Target, a DNA-binding response regulator from Streptomycetaceae (possibly a single domain of it): MQSATLHRVPHEGAAAPPAPQPAVGLLAPEEQRLLLLLADGLPLDAIARRLCTSSRTLRRRIRVLCDRIGVRTPLQAAVWAARRGLI

Starting design, a minibinder of 92 residues: SSELFRINDNLLLLIVAEGHRFDVYFQDKNGNVLSAFGLGVFPGMPFEELESAAVSELRKAARKFGISESLLQQIIEAVREELRKHLDKVRQ

Predicted complex (target, then binder):
């Protein structure tokens, strides 16, 4: 009577299938790094230089992140992450 | 690390925890991916939020594949255990 039981299977090889898309509401490493710099109080231009990207690209990434987590401003995104222990 | 489990004759569960990712795959008996989800895992993340996200995705899969509640609870416990281990490792 083991048909309704989950059991571990030995397997060889470490080849994983392609990674699926991340679940909603979690931060990619790049997003975490960005929010840490915002929380440190750096202005956007300084963050862009630190990350070797343009200010235009950085603002777009921030907007995408804000939209994804449901906040309106970079400050709100940093607070959102800090309250959840993500930074 | 990776862990493979058999759910039933036609369905396997593969958990792959590497770096800042925790990926869960439902596979047929031949290893073809039928459904999957992933989580980003970082040192400061509360386990409860990761767990809640994982459980939500597992319940969706259980509805899709007709997995009984009893078996779903076993799957949740296996995923919870692997997720805890991975978060602890990321925090080191």
């Amino acid at each position: 009577m083991q048909s309704a039981t989950l059991h571990r299977v030995p397997h060889e090889g470490a080849a994983a299938p392609p990674a699926p898309q991340p679940a909603v509401g979690l931060l990619a490493p790049e997003e975490q790094r960005l929010l840490l710099l915002l929380a440190d109080g750096l202005p956007l231009d300084a963050i862009a230089r630190r990350l070797c990207t343009s200010s235009r690209t950085l603002r777009r990434r921030i907007r995408v992140l804000c939209d994804r987590i449901g906040v309106r401003t970079p400050l709100q995104a940093a607070v959102w992450a800090a309250r959840r222990g993500l930074i | 690390s990776s862990e493979l489990f058999r759910i039933n004759d036609n369905l396997l569960l593969l958990i792959v925890a590497e770096g800042h990712r925790f990926d869960v795959y439902f596979q047929d008996k031949n290893g073809n991916v039928l459904s999957a989800f992933g989580l980003g895992v970082f040192p400061g993340m509360p386990f409860e939020e990761l767990e809640s996200a994982a459980v939500s995705e597992l319940r969706k899969a259980a509805r899709k594949f007709g997995i009984s509640e009893s078996l779903l609870q076993q799957i949740i416990e296996a995923v919870r255990e692997e997720l805890r281990k991975h978060l602890d490792k990321v925090r080191q």

The site lay mainly along the target's N-terminal loop, with helical residues P29, Q32 and R84 at one end. Binder strand 1 paired with the backbone of target H7 and V9, while binder helix 2 covered target L6. The binder's sheet supported the proline-rich stretch around target P17 and P20, and binder L39, M45 and L50 gathered around target L26.

All structures and binding effects described here were predicted by a model, and experiments might show something different. Each mutant was made from, and compared with, the best design at that point, termed the parent sequence.

## Mutant 1: F42S

F42S, in the binder loop after strand 4, was favored by the calculation. The phenylalanine had rested against target L27, P29 and Q32, whereas the serine hydrogen-bonded to the backbone of target R84. Binder G40 gained a backbone hydrogen bond with target V24, binder R21 reached target L26, and binder M45 moved from target L26 to R84. A small polar side chain may have let the neighboring backbones settle closer together. F42S was carried forward.

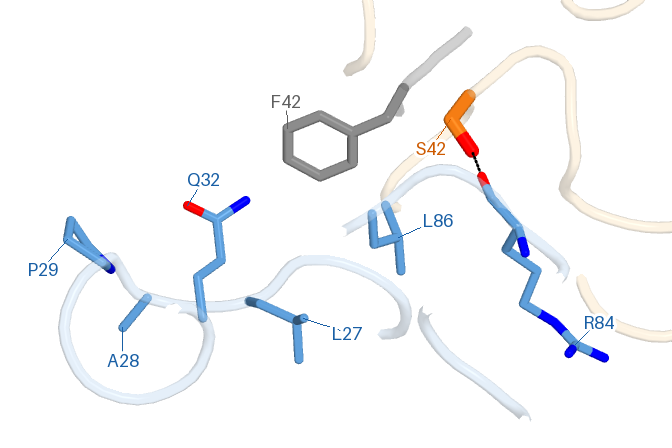
F42S near target L27, P29, Q32 and R84, with the old side chain in gray, the new one in orange and target residues in blue. Here and below, any dashes link polar atoms that lie close in one sampled model; the text follows the consensus of the predictions, so the two can differ.

## Mutant 2: D23L and L39V

With D23L in strand 3 and L39V in strand 4, predicted binding was much weaker. In the parent sequence, binder D23 lay against target P20 and binder L39 against target V24. The mutant could not be placed reliably on the target. Either the lost carboxylate or the shorter reach of valine could have been responsible, and neither mutation was kept.

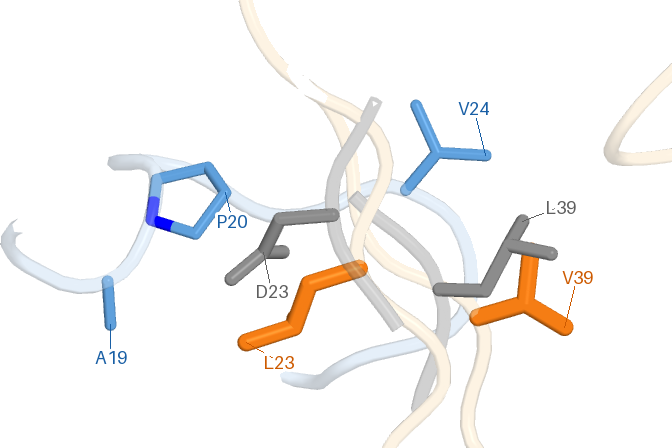
D23L and L39V with target A19, P20 and V24.

## Mutant 3: A53E

The helix 1 mutation A53E came out behind in the prediction and was dropped. The alanine had touched target V24, and no dependable arrangement emerged for the glutamate. In this parent sequence, a longer, charged side chain may have been hard to accommodate beside the nonpolar valine.

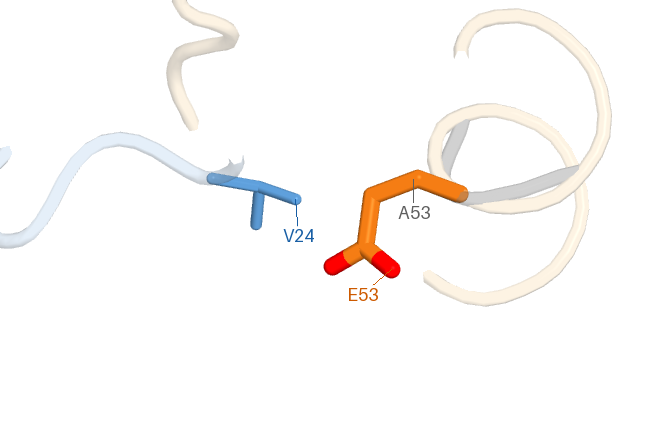
A53E superimposed on the parent's pose, beside target V24.

## Mutant 4: L39R and A53I

The calculation strongly disfavored L39R combined with A53I. Both original residues, one in strand 4 and one in helix 1, had contacted target V24, and the mutant's binding mode was uncertain. Adding a positive charge and a branched side chain around the same valine plausibly disrupted its packing, although the two effects were not separated.

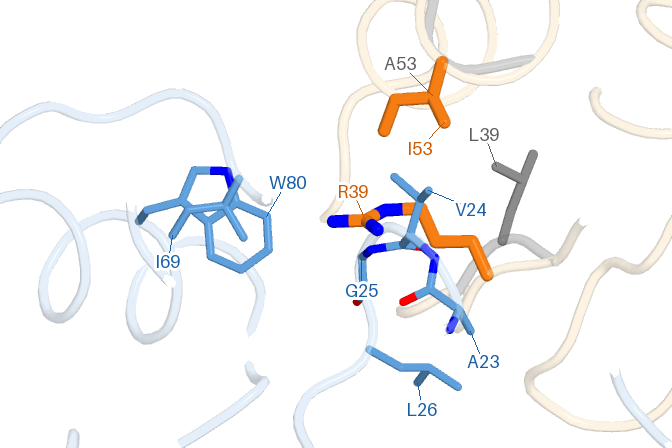
L39R and A53I overlaid on the parent's pose, with target A23, V24, G25, L26, I69 and W80.

## Mutant 5: P46E

For P46E, in the loop before helix 1, the predicted effect was negative. The proline had only grazed target R84. A glutamate might in principle pair with that arginine, but no well-defined complex was obtained. So slight a contact did not explain the loss; proline's rigidity may have helped to shape the loop.

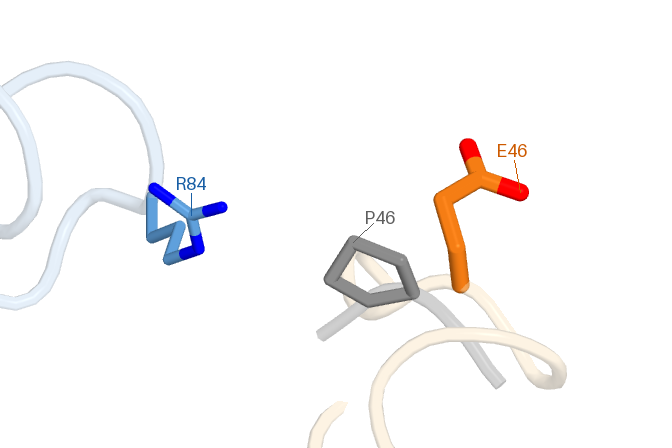
P46E next to target R84.

## Mutant 6: A78Y

A78Y in helix 2 left predicted binding essentially unchanged. The tyrosine packed against target L6, which the alanine had scarcely reached. However, binder Q74 lost its packing against that leucine, and binder E82 lost a salt bridge to target R8. The gain and the losses may have offset each other, and the parent sequence was retained.

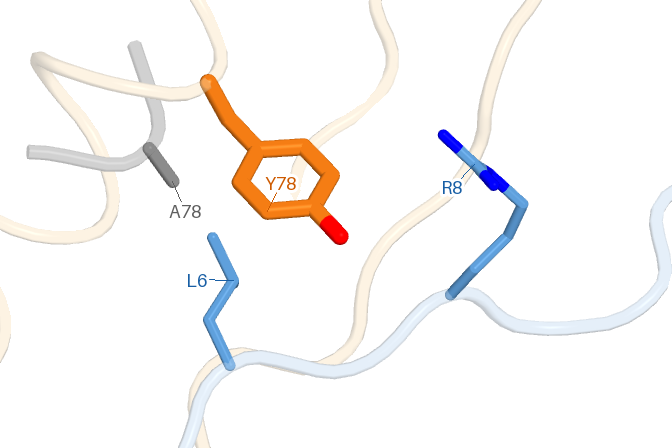
A78Y with target L6 and R8.

## Mutant 7: R21K and P46I

Pairing R21K in strand 3 with the loop mutation P46I weakened predicted binding. Binder R21 had lain across target A19 and L26 and hydrogen-bonded to the backbone of target P20, while binder P46 sat at the edge of target R84. The new contacts could not be assigned. Lysine preserved the charge but lacked arginine's flat guanidinium group, which may have mattered, as may the loss of the proline.

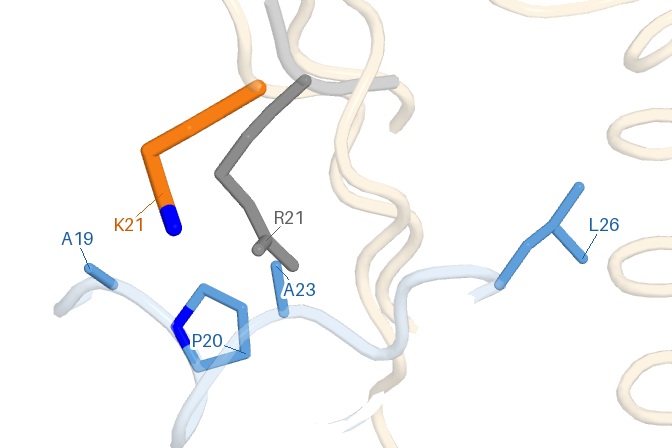
R21K with target A19, P20, A23 and L26.

## Mutant 8: R21V and G44H

R21V together with G44H came out far behind in the prediction. No trustworthy placement was found, but valine could not have supplied an arginine-like side-chain hydrogen bond to target P20. Binder G44, in the loop after strand 4, had lightly brushed target R83 and R84, and histidine may have crowded or strained that turn. The share of each mutation remained unknown.

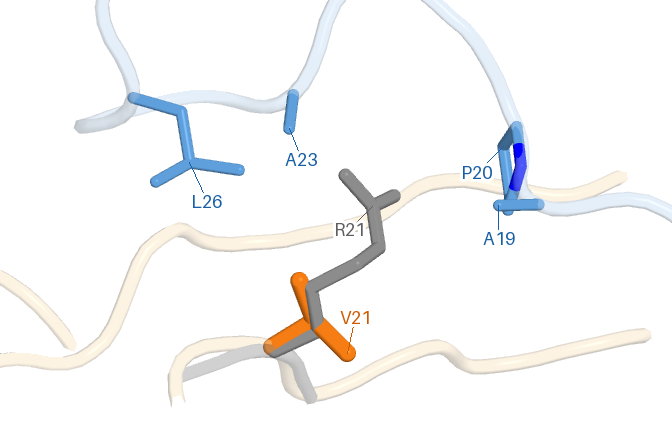
R21V superimposed on the parent's pose, among target A19, P20, A23 and L26.

## Mutant 9: F5I

The predicted effect of F5I, in strand 1, was about neutral. Isoleucine kept the phenylalanine's contacts with target L6 and R8 but not with H7. Elsewhere, binder E81 gained a salt bridge to target R8, and binder L71 lost contact with target T5. The aromatic ring appeared dispensable when another hydrophobic side chain took its place. The mutation was not adopted.

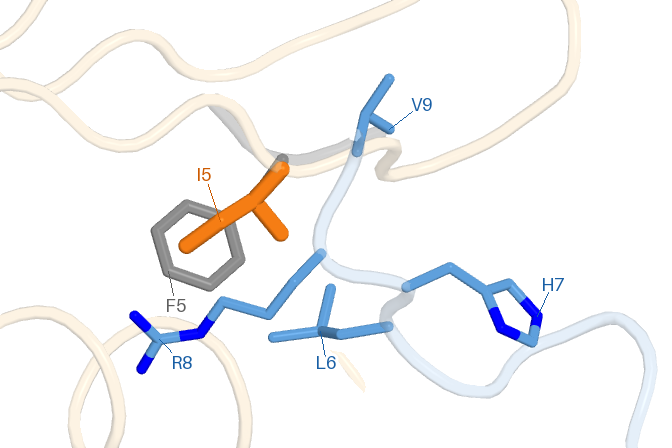
F5I alongside target L6, H7, R8 and V9.

## Mutant 10: S2G and A36E

S2G in strand 1 and A36E in strand 4 were jointly disfavored by the calculation. Binder S2 had hydrogen-bonded to target H11 through both backbone and side chain, and binder A36 had rested on target P20. The mutant's position on the target was unresolved. Glycine removed the hydroxyl and may have loosened the strand, while glutamate may have fitted poorly against the proline ring.

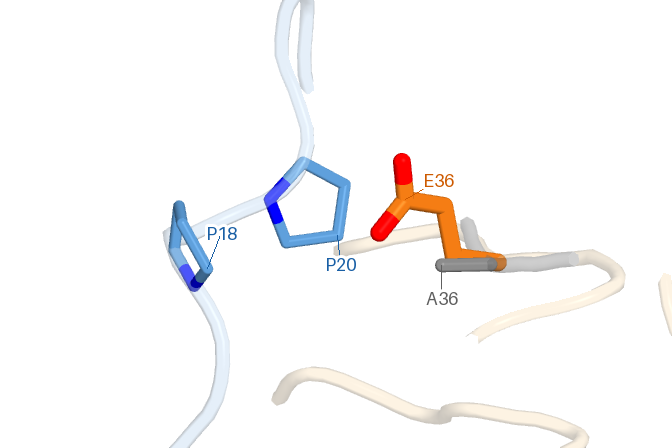
A36E near target P18 and P20.

## Mutant 11: R21N

Predicted binding was far weaker with R21N alone, and the complex had no reliable geometry. Although polar, asparagine was probably too short to span target A19 and L26 while also reaching the backbone of target P20. This mutant isolated the importance of binder R21, in keeping with the earlier lysine and valine mutants.

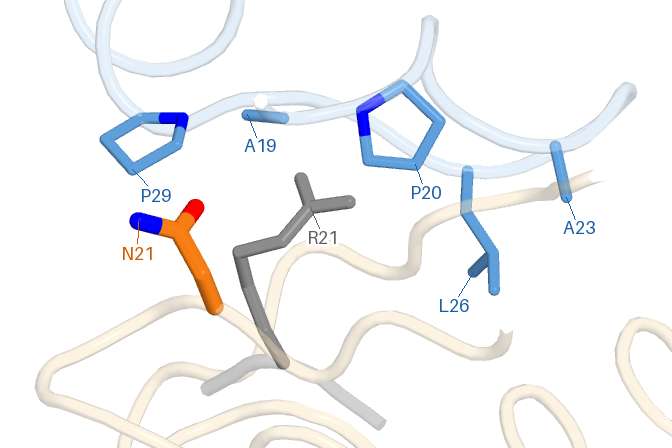
R21N with target A19, P20, A23, L26 and P29.

## Mutant 12: D23W and Q74I

Combining D23W in strand 3 with Q74I in helix 2 had a negative predicted effect. Binder D23 had contacted target P20, and binder Q74 had hydrogen-bonded to the backbone of target A4 and L6 while leaning on the leucine. The replacements could not be located with confidence. Tryptophan may have been too bulky, and isoleucine had no side-chain donor to offer the target backbone; either could have contributed.

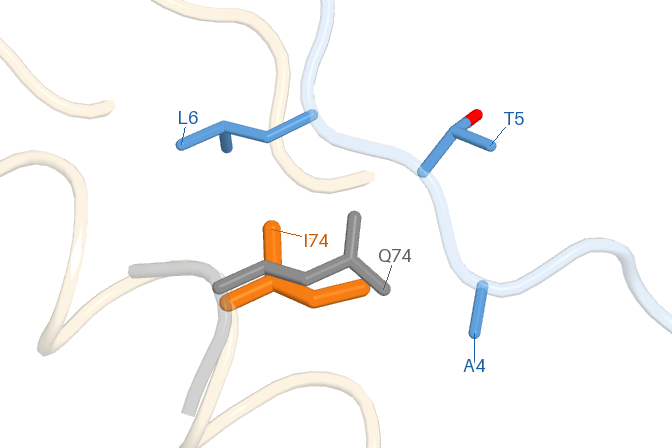
Q74I beside target A4, T5 and L6.

## Mutant 13: S2N

S2N came out roughly level with the parent sequence in the prediction and was not kept. At the start of strand 1, the asparagine still hydrogen-bonded to target H11 and also packed against it, although the serine's backbone hydrogen bond was gone. Either small polar residue seemed adequate beside this histidine.

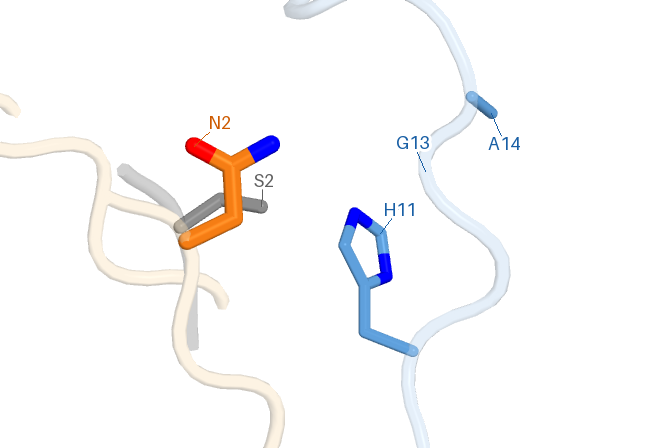
S2N with target H11, G13 and A14.

## Mutant 14: E49V and Q74R

With E49V in helix 1 and Q74R in helix 2, predicted binding was stronger. Binder position 49 gave up its salt bridge to target R84 for glancing contacts with target L26 and L86. Binder R74 kept only the hydrogen bond to the backbone of target A4.

These local changes did not readily explain the gain, but the middle of the interface also rearranged. Binder G38 and G40 lost their backbone hydrogen bonds with target V24, and G38 gained one with target Q21. Binder F37 met target A23, and binder R21 shifted from target L26 to P29. The target loop may thus have found a better fit along strand 4. Neither mutation could be credited alone, and both were carried forward.

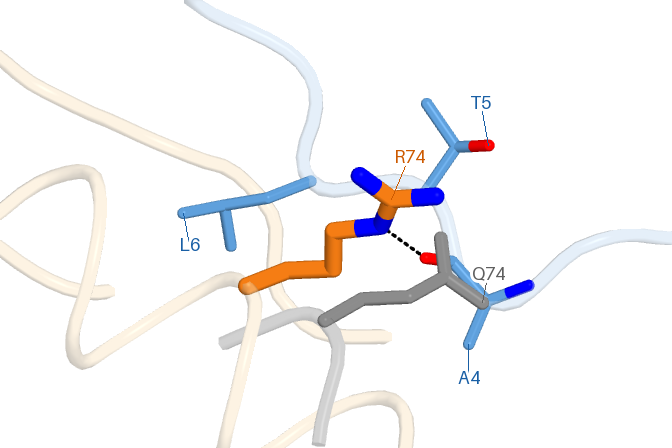
Q74R beside target A4, T5 and L6.

## Mutant 15: D23E and K60E

D23E in strand 3 plus K60E in helix 1 was heavily disfavored by the calculation. Binder D23 had sat against target P20, whereas binder K60 had only skimmed target V24. No clear binding mode was recovered. As in the other mutants that replaced D23, the fit against the proline may have suffered, but the charge reversal at position 60 could also have been the cause.

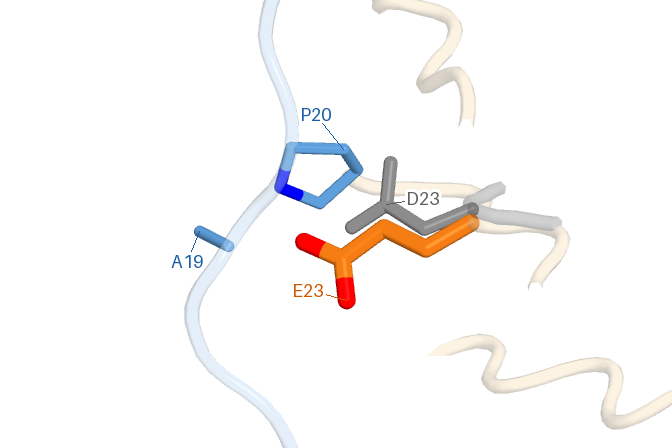
D23E with target A19 and P20.

## Mutant 16: L39F and A53E

L39F in strand 4 with A53E in helix 1 came out far ahead in the prediction. Both positions contacted target L26 before and after mutation, and binder E53 additionally packed against target G25 and formed a salt bridge with target R84. Binder G40 gained a backbone hydrogen bond with target L27 and binder L50 closed against target L26, while binder L71 lost contact with target A4.

A53E alone had been disfavored in mutant 3, when position 53 faced target V24 and binder E49 already engaged target R84. Here the position faced target L26 and E49 had been replaced, which may have freed the arginine for a new partner. The larger phenylalanine may also have improved the packing, and its contribution was not isolated. Both mutations were kept.

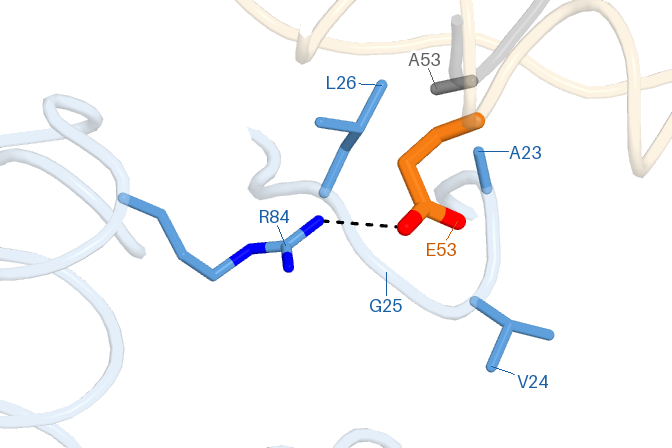
A53E with target A23, V24, G25, L26 and R84.

## Final design

The best design was mutant 16, which carried L39F, F42S, E49V, A53E and Q74R. Its predicted binding was far stronger than that of the starting design, and its interface was modelled with confidence.

Final sequence: SSELFRINDNLLLLIVAEGHRFDVYFQDKNGNVLSAFGFGVSPGMPFEVLESEAVSELRKAARKFGISESLLQRIIEAVREELRKHLDKVRQ

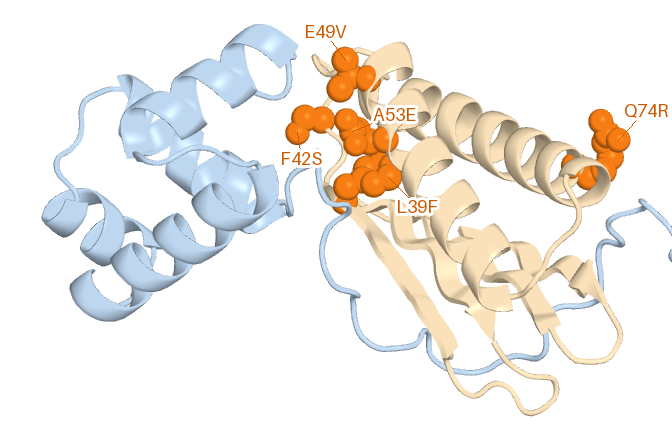
The whole final complex, with the target in pale blue, the binder in pale orange and side chains that differ from the starting design as orange spheres.

## What the predictions favored

The predictions favored a binder that held the target's long loop by its backbone. In the final design, binder L4 and R6 paired with target V9 and H7, binder G38 with target Q21 and A23, and binder G40 with target L27. Near the target's N-terminus, either serine or asparagine served at binder position 2, and either phenylalanine or isoleucine at position 5. Extra bulk at position 78 brought no predicted benefit.

The target's proline-rich stretch rested on binder L14, V16, R21, D23, Y25, V33 and A36, a largely nonpolar surface on which the tyrosine also supplied hydrogen bonds. Arginine at position 21 was the best-supported requirement. Keeping aspartate at 23 and alanine at 36 also appeared preferable, though only on the evidence of double mutants.

Around target L26 and R84, the favored arrangement combined hydrophobic binder F39 and L50 with a glutamate at 53, which succeeded only in the design that also carried F39, V49 and R74. Small, polar serine was preferred to phenylalanine at binder position 42, where it ended up hydrogen-bonded to target Q32. The predictions argued against replacing binder R21 or the loop residue P46 and, less directly, against valine or arginine at 39, isoleucine at 53 and histidine at 44.